The target was a bacterial PIN domain ribonuclease of the VapC toxin family, with the sequence: MNNIIVVDTDILIDSARSIQVAIDKLESLTNDYSIAISIITKMELIVGCRNKNELQNLEKFLRNYTLIAVNENISHKAVELLINYKLSHGLLIPDAFIAATVISINGYLLSKNQSDYRFINELNLHPYP

The starting design was a minibinder of 64 residues: DNEELIELLFMIYEEIKELLRKMRDSPGEMTAAEIINLGLAIQVFFELFEFIVENIRREAEENQ

The site combined helices and loops of the target. Its nonpolar residues included Ile40, Met43 and Val47 in one segment, and Val79, Leu82, Ile83, Leu87, Pro94 and Phe97 further along the chain, interspersed with polar residues such as Glu44, Ser75 and Lys86. Helix 1 of the binder lay against target Ile83, Lys86 and Leu87, while helix 2 crossed the site from target Val47 to Ile83.

All structures and outcomes were computed rather than measured, each effect coming from a comparison of predicted interfaces. Every round was judged against the parent, meaning the best design up to that point.

The first round introduced p.Ala41Tyr in helix 2, and computed binding went down sharply. Binder Ala41 had only grazed target Ile93, and with tyrosine there the complex could not be modelled reliably. A sparse contact need not mean spare room, and the ring may not have fitted between the two proteins.

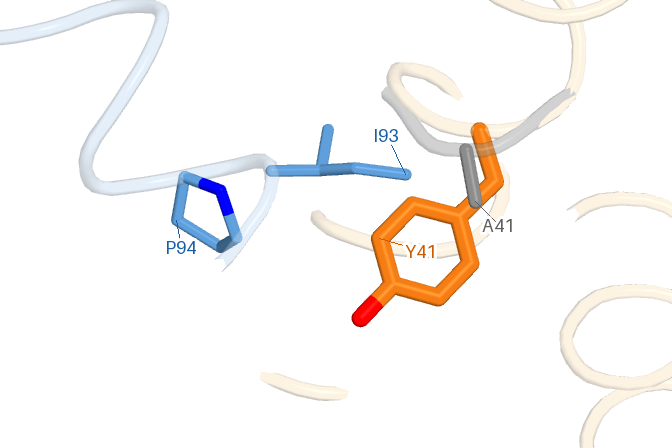
Close-up of p.Ala41Tyr, with the old side chain in gray, the new one in orange, and target Ile93 and Pro94 in blue. Here and below, any dashes link polar atoms that lie close in one sampled model; the text follows the consensus of the predictions, so the two can differ.

At the same position, p.Ala41Trp was predicted to bind far more weakly than the parent. Again the light contact with target Ile93 gave way to an uncertain placement of the binder. Together, the two aromatic substitutions suggested that this position had space only for a small residue, and alanine stayed.

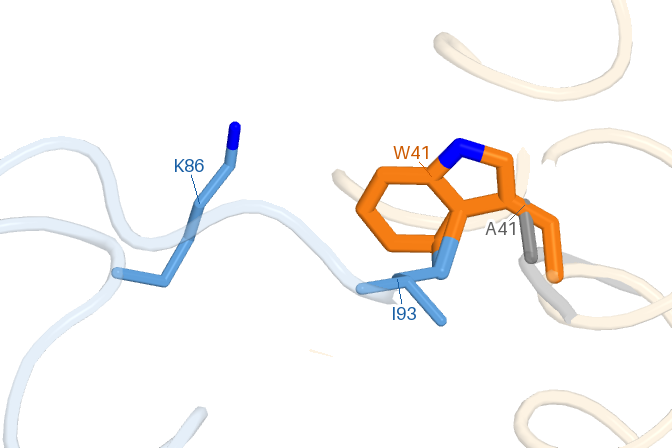
The p.Ala41Trp mutation beside target Lys86 and Ile93.

In helix 1, p.Glu15Asp was predicted to bind worse and was set aside. Both glutamate and aspartate formed a salt bridge with target Lys86, so the charge pairing survived. Aspartate is shorter by one methylene group and perhaps reached the lysine with less favorable geometry.

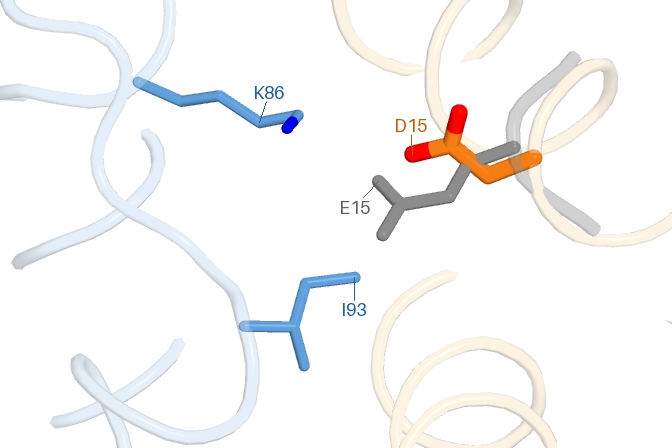
Binder p.Glu15Asp, shown with target Lys86 and Ile93.

With p.Gln43Tyr in helix 2, computed binding went up. The glutamine had made a hydrogen bond to target Ser75; tyrosine kept such a bond and also rested against target Ser75 and Phe97. Binder Glu47 lost its own hydrogen bond to that serine, but the added packing of the aromatic ring apparently outweighed this. The variant became the parent.

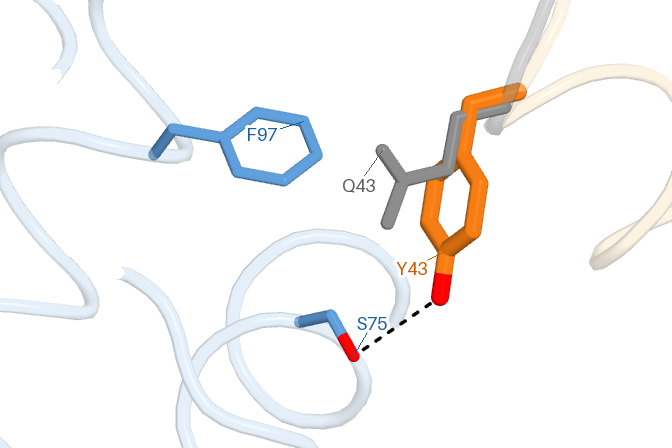
Target Ser75 and Phe97 around the p.Gln43Tyr mutation.

The fifth round tested p.Tyr43Arg, which was expected to be a much weaker binder. Arginine still hydrogen-bonded to target Ser75 and touched Phe97, and binder Glu47 regained its bond to the serine. The tyrosine's packing against the serine was gone, however, suggesting that a flexible, charged chain was a poor substitute for a flat ring. Tyrosine was retained.

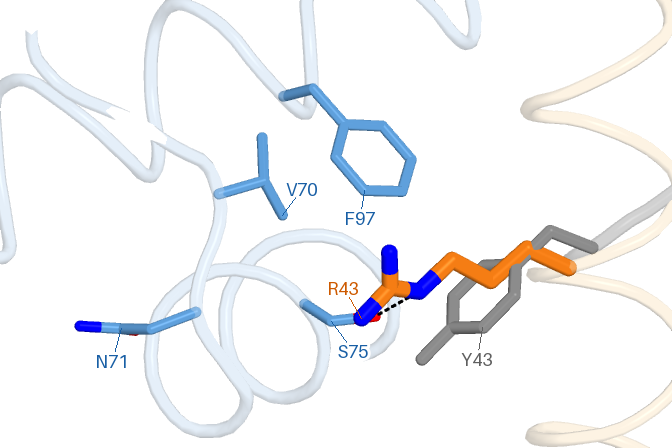
View of p.Tyr43Arg with target Val70, Asn71, Ser75 and Phe97.

Near the start of helix 2, p.Ala32Phe lowered computed binding greatly and was discarded. Alanine had sat against target Glu44 and Val47, whereas phenylalanine met Val47 and Gly48 and no longer touched Glu44. The large ring may have kept this end of the binder from settling close to the target helix.

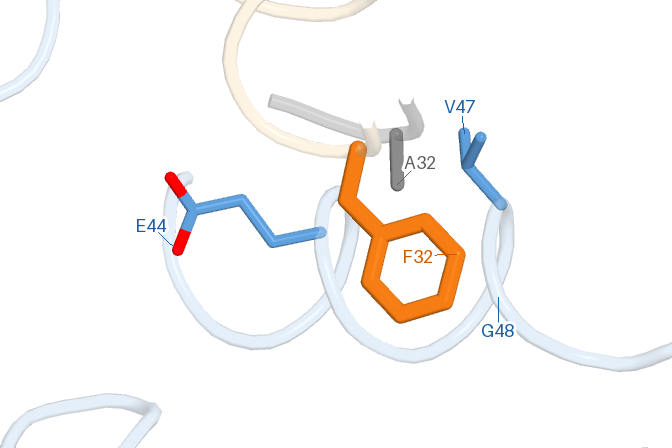
The p.Ala32Phe mutation opposite target Glu44, Val47 and Gly48.

The mutation p.Leu20Met, in helix 1, left computed binding essentially unchanged. Neither residue made a persistent contact with the target, so a neutral result was reasonable for an exchange of similarly sized nonpolar side chains. The parent kept its leucine.

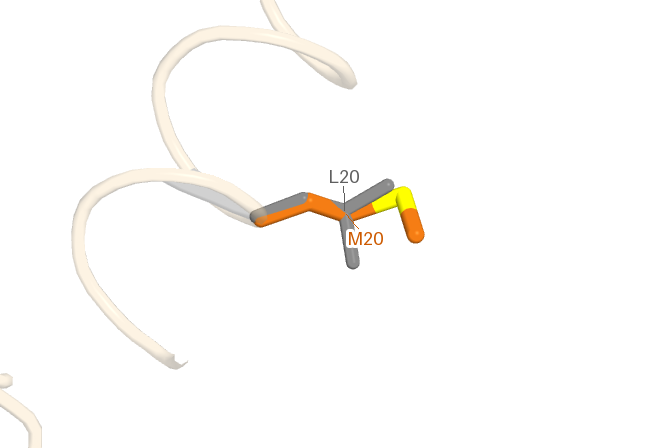
Close-up of p.Leu20Met, with no target residue near enough to be drawn.

In the eighth round, p.Ile35Lys in helix 2 was predicted to bind about as well as the parent and was not adopted. Isoleucine had leaned on target Val47, which lysine only brushed. Since loosening this contact and adding a charge made little difference, the position probably lay at the tolerant rim of the interface.

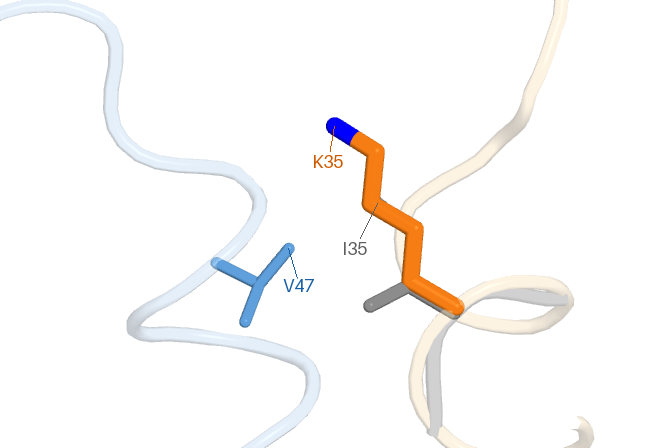
Binder p.Ile35Lys next to target Val47.

Further along helix 2, p.Leu48Ala was predicted to bind much worse. Leucine had covered target Ile83, while alanine had no lasting contact with the target. Helix 1 was affected too: binder Leu8 gained target Leu82 but lost Leu87, and binder Ile12 lost its contact with target Lys86. The leucine, which was kept, thus seemed both to bury nonpolar surface and to help seat the neighboring helix.

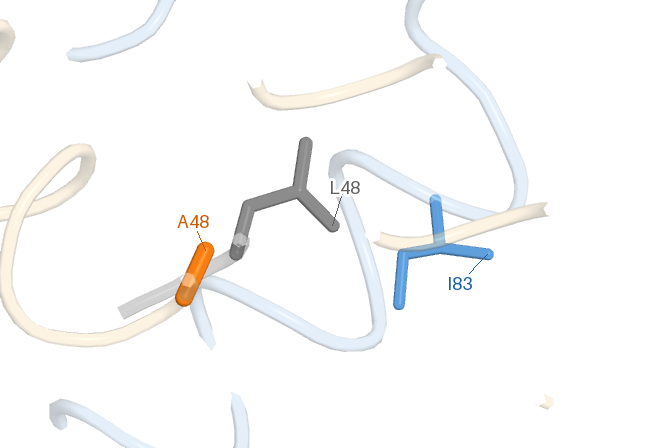
The p.Leu48Ala mutation and target Ile83.

Computed binding held steady with p.Ile36Val in helix 2. Valine lay against target Met43 and Glu44 just as isoleucine had, so the smaller branched side chain appeared sufficient for this patch. With no clear gain, the parent remained in place.

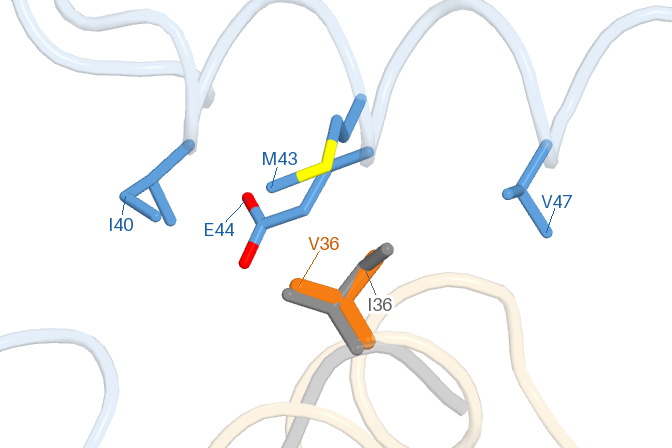
View of p.Ile36Val among target Ile40, Met43, Glu44 and Val47.

Round eleven placed p.Val44Trp in the middle of helix 2, and the variant was expected to be a far weaker binder. Valine had nestled against target Leu82 and Phe97, but the tryptophan variant yielded no dependable arrangement of the complex. Although the surface was hydrophobic, it probably could not accommodate an indole ring, and valine stayed.

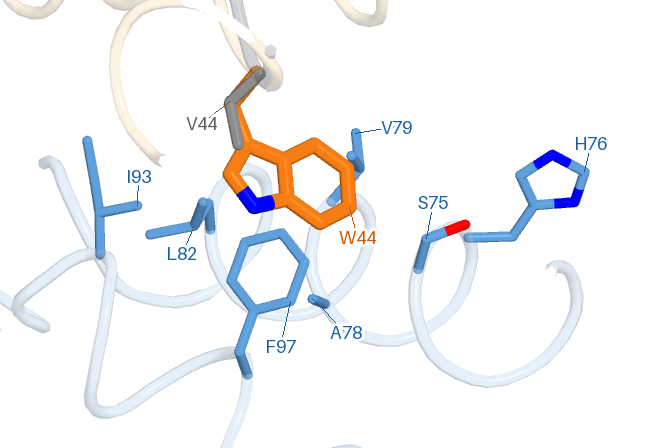
The p.Val44Trp variant laid onto the parent's pose, with target Ser75, His76, Ala78, Val79, Leu82, Ile93 and Phe97.

Back in helix 1, p.Glu15Gly caused a large drop in computed binding and was rejected. Glycine could not supply the glutamate's salt bridge to target Lys86, and the binder's position became uncertain. Taken with the aspartate result, this pointed to a need for both charge and reach, although glycine's tendency to destabilize helices may also have contributed.

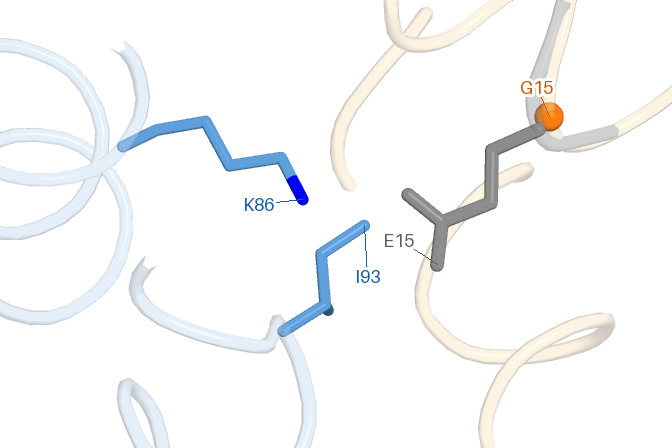
Target Lys86 and Ile93 near the p.Glu15Gly mutation.

The pair p.Leu8Phe + p.Ile35Val, one mutation in each helix, was predicted to bind much more weakly and was not carried forward. In the parent, Leu8 fitted among target Ile83, Lys86 and Leu87, and binder Ile35 touched target Val47; the variant gave no trustworthy contacts to compare. The earlier tolerance of lysine at position 35 made crowding by phenylalanine the likelier cause, but neither mutation was tested alone.

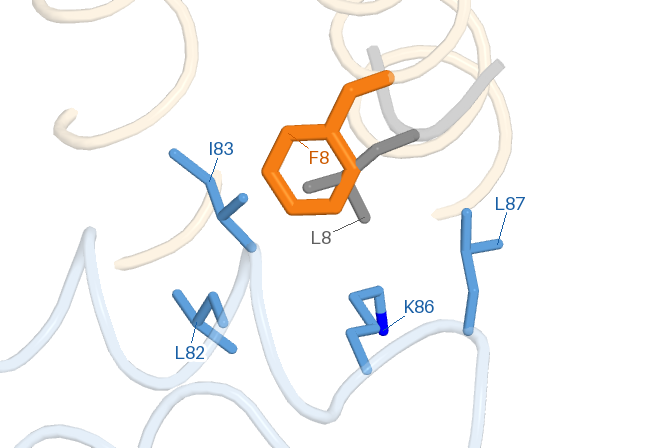
Close-up of p.Leu8Phe with target Leu82, Ile83, Lys86 and Leu87.

In round fourteen, p.Tyr43Lys sent computed binding steeply down. Lysine still reached target Phe97 but lost both the hydrogen bond and the packing with Ser75. Binder Glu47 recovered its bond to that serine, while binder Ile12 parted from target Lys86. As with arginine, a long cationic chain seemed unable to replace the ring, and the parent kept Tyr43.

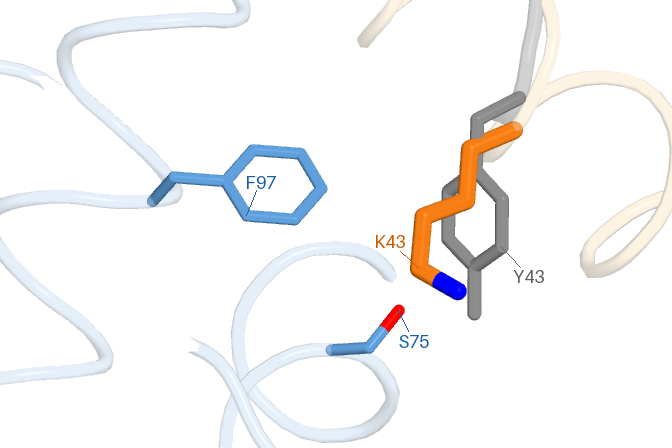
Binder p.Tyr43Lys alongside target Ser75 and Phe97.

Combining p.Leu8Ala + p.Leu40Gln gave a design predicted to bind far worse. Binder Leu8 had contacted target Ile83, Lys86 and Leu87, and binder Leu40, in helix 2, had filled a nonpolar patch of target Ile40, Pro94 and Phe97. With one leucine shortened and the other made polar, no convincing binding mode emerged. Either loss of hydrophobic packing could have been responsible, and both leucines were retained.

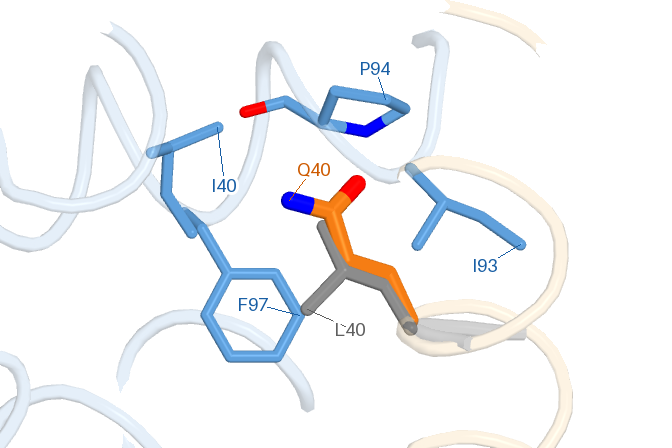
The p.Leu40Gln mutation, with the variant superimposed on the parent's pose, among target Ile40, Ile93, Pro94 and Phe97.

The next variant, p.Asn37Thr in helix 2, was predicted to bind more tightly and became the parent. Threonine touched target Pro94 as asparagine had, and binder Leu40 gained a contact with target Ile93. A less polar side chain bearing a methyl group may have suited the proline ring better and let the nearby leucine settle further into the site.

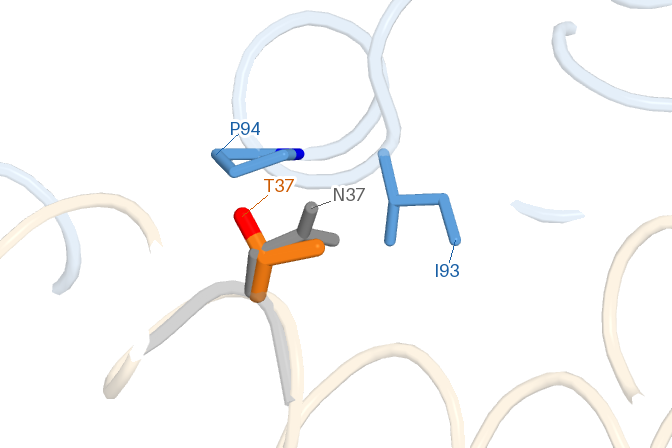
View of p.Asn37Thr with target Ile93 and Pro94.

Round seventeen introduced p.Ala32Pro, and computed binding rose. Proline preserved the alanine's contacts with target Glu44 and Val47 and added Gly48. Although proline disrupts the middle of a helix, it is often well accepted in the first turn, and here its compact ring plausibly added surface while stiffening the backbone. The mutation was carried forward.

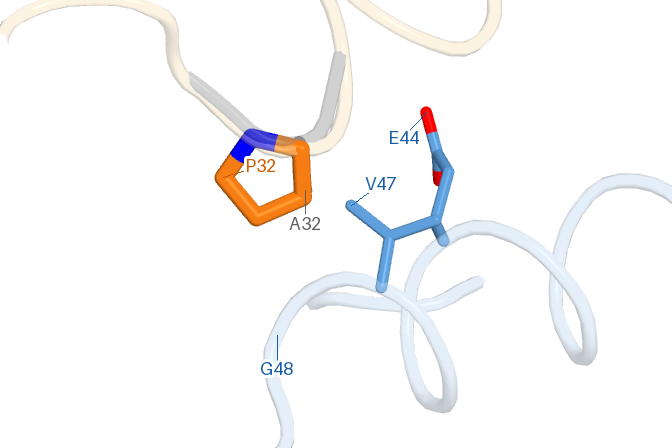
The p.Ala32Pro mutation facing target Glu44, Val47 and Gly48.

Made on this new parent, p.Pro32Ile was expected to be a much weaker binder, so proline stayed. Isoleucine touched the same target residues, Glu44, Val47 and Gly48, and the contacts therefore did not explain the difference. Considered alongside phenylalanine, it suggested that bulkier side chains fitted poorly here, and the loss of proline's backbone constraint may also have mattered.

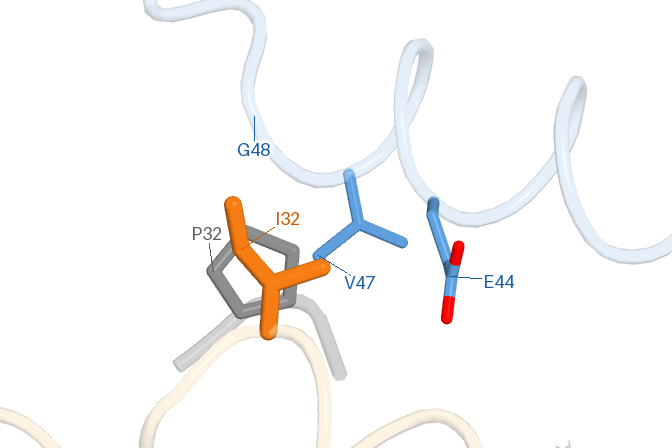
Target Glu44, Val47 and Gly48 beside binder p.Pro32Ile.

With p.Glu7Lys + p.Ala33Arg, the design was predicted to bind better, and both mutations were kept. In helix 1, Lys7 lay against target Leu87 as the glutamate had. In helix 2, Ala33 had scarcely reached target Glu44, whereas arginine packed against target Glu44 and Pro94 and formed salt bridges with Glu44 and Asp95. A long, positive side chain between acidic residues offered a plausible explanation, but the contributions of the two mutations were not separated.

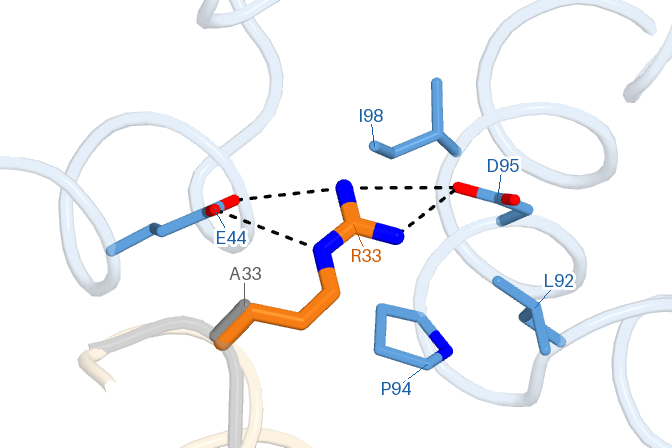
Close-up of p.Ala33Arg with target Glu44, Leu92, Pro94, Asp95 and Ile98.

The best design overall carried p.Glu7Lys + p.Ala32Pro + p.Ala33Arg + p.Asn37Thr + p.Gln43Tyr. Its interface was modelled with confidence, and it was predicted to bind far more tightly than the starting design.

Its sequence was: DNEELIKLLFMIYEEIKELLRKMRDSPGEMTPREIITLGLAIYVFFELFEFIVENIRREAEENQ

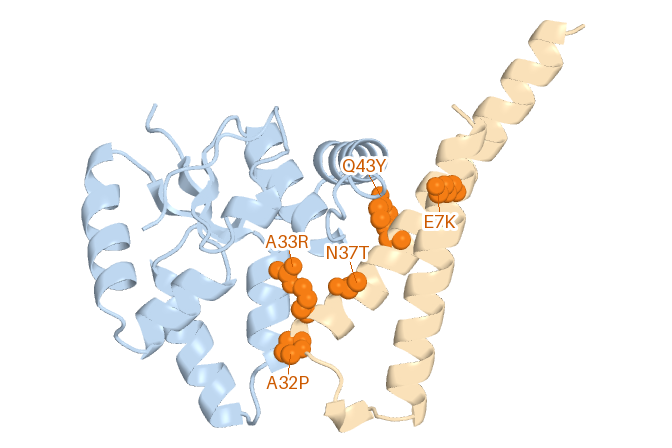
The whole final complex, with the target in pale blue, the binder in pale orange, and side chains that differ from the start as orange spheres.

Taken together, the predictions favored a binder built around closely fitting aliphatic side chains. Binder Leu8 and Leu48 lay on the patch around target Ile83, while binder Leu40 and Val44 lay on the patch around target Phe97, although the evidence for Leu8 and Leu40 came only from paired mutations. Around this core, the predictions preferred tyrosine at binder position 43, joining a hydrogen bond to target Ser75 with ring packing, and glutamate at position 15 to reach target Lys86.

Toward the start of helix 2, they favored a compact proline at position 32 and threonine at position 37 against target Pro94. Arginine at position 33, bridging target Glu44 and Asp95, was favored in company with binder Lys7. Binder positions 20, 35 and 36 tolerated the single substitutions tried without benefiting from them. The changes to avoid, according to the predictions, were large aromatic rings at binder positions 41 and 44, bulky residues at 32, flexible cationic chains at 43, and shortening of either Glu15 or Leu48.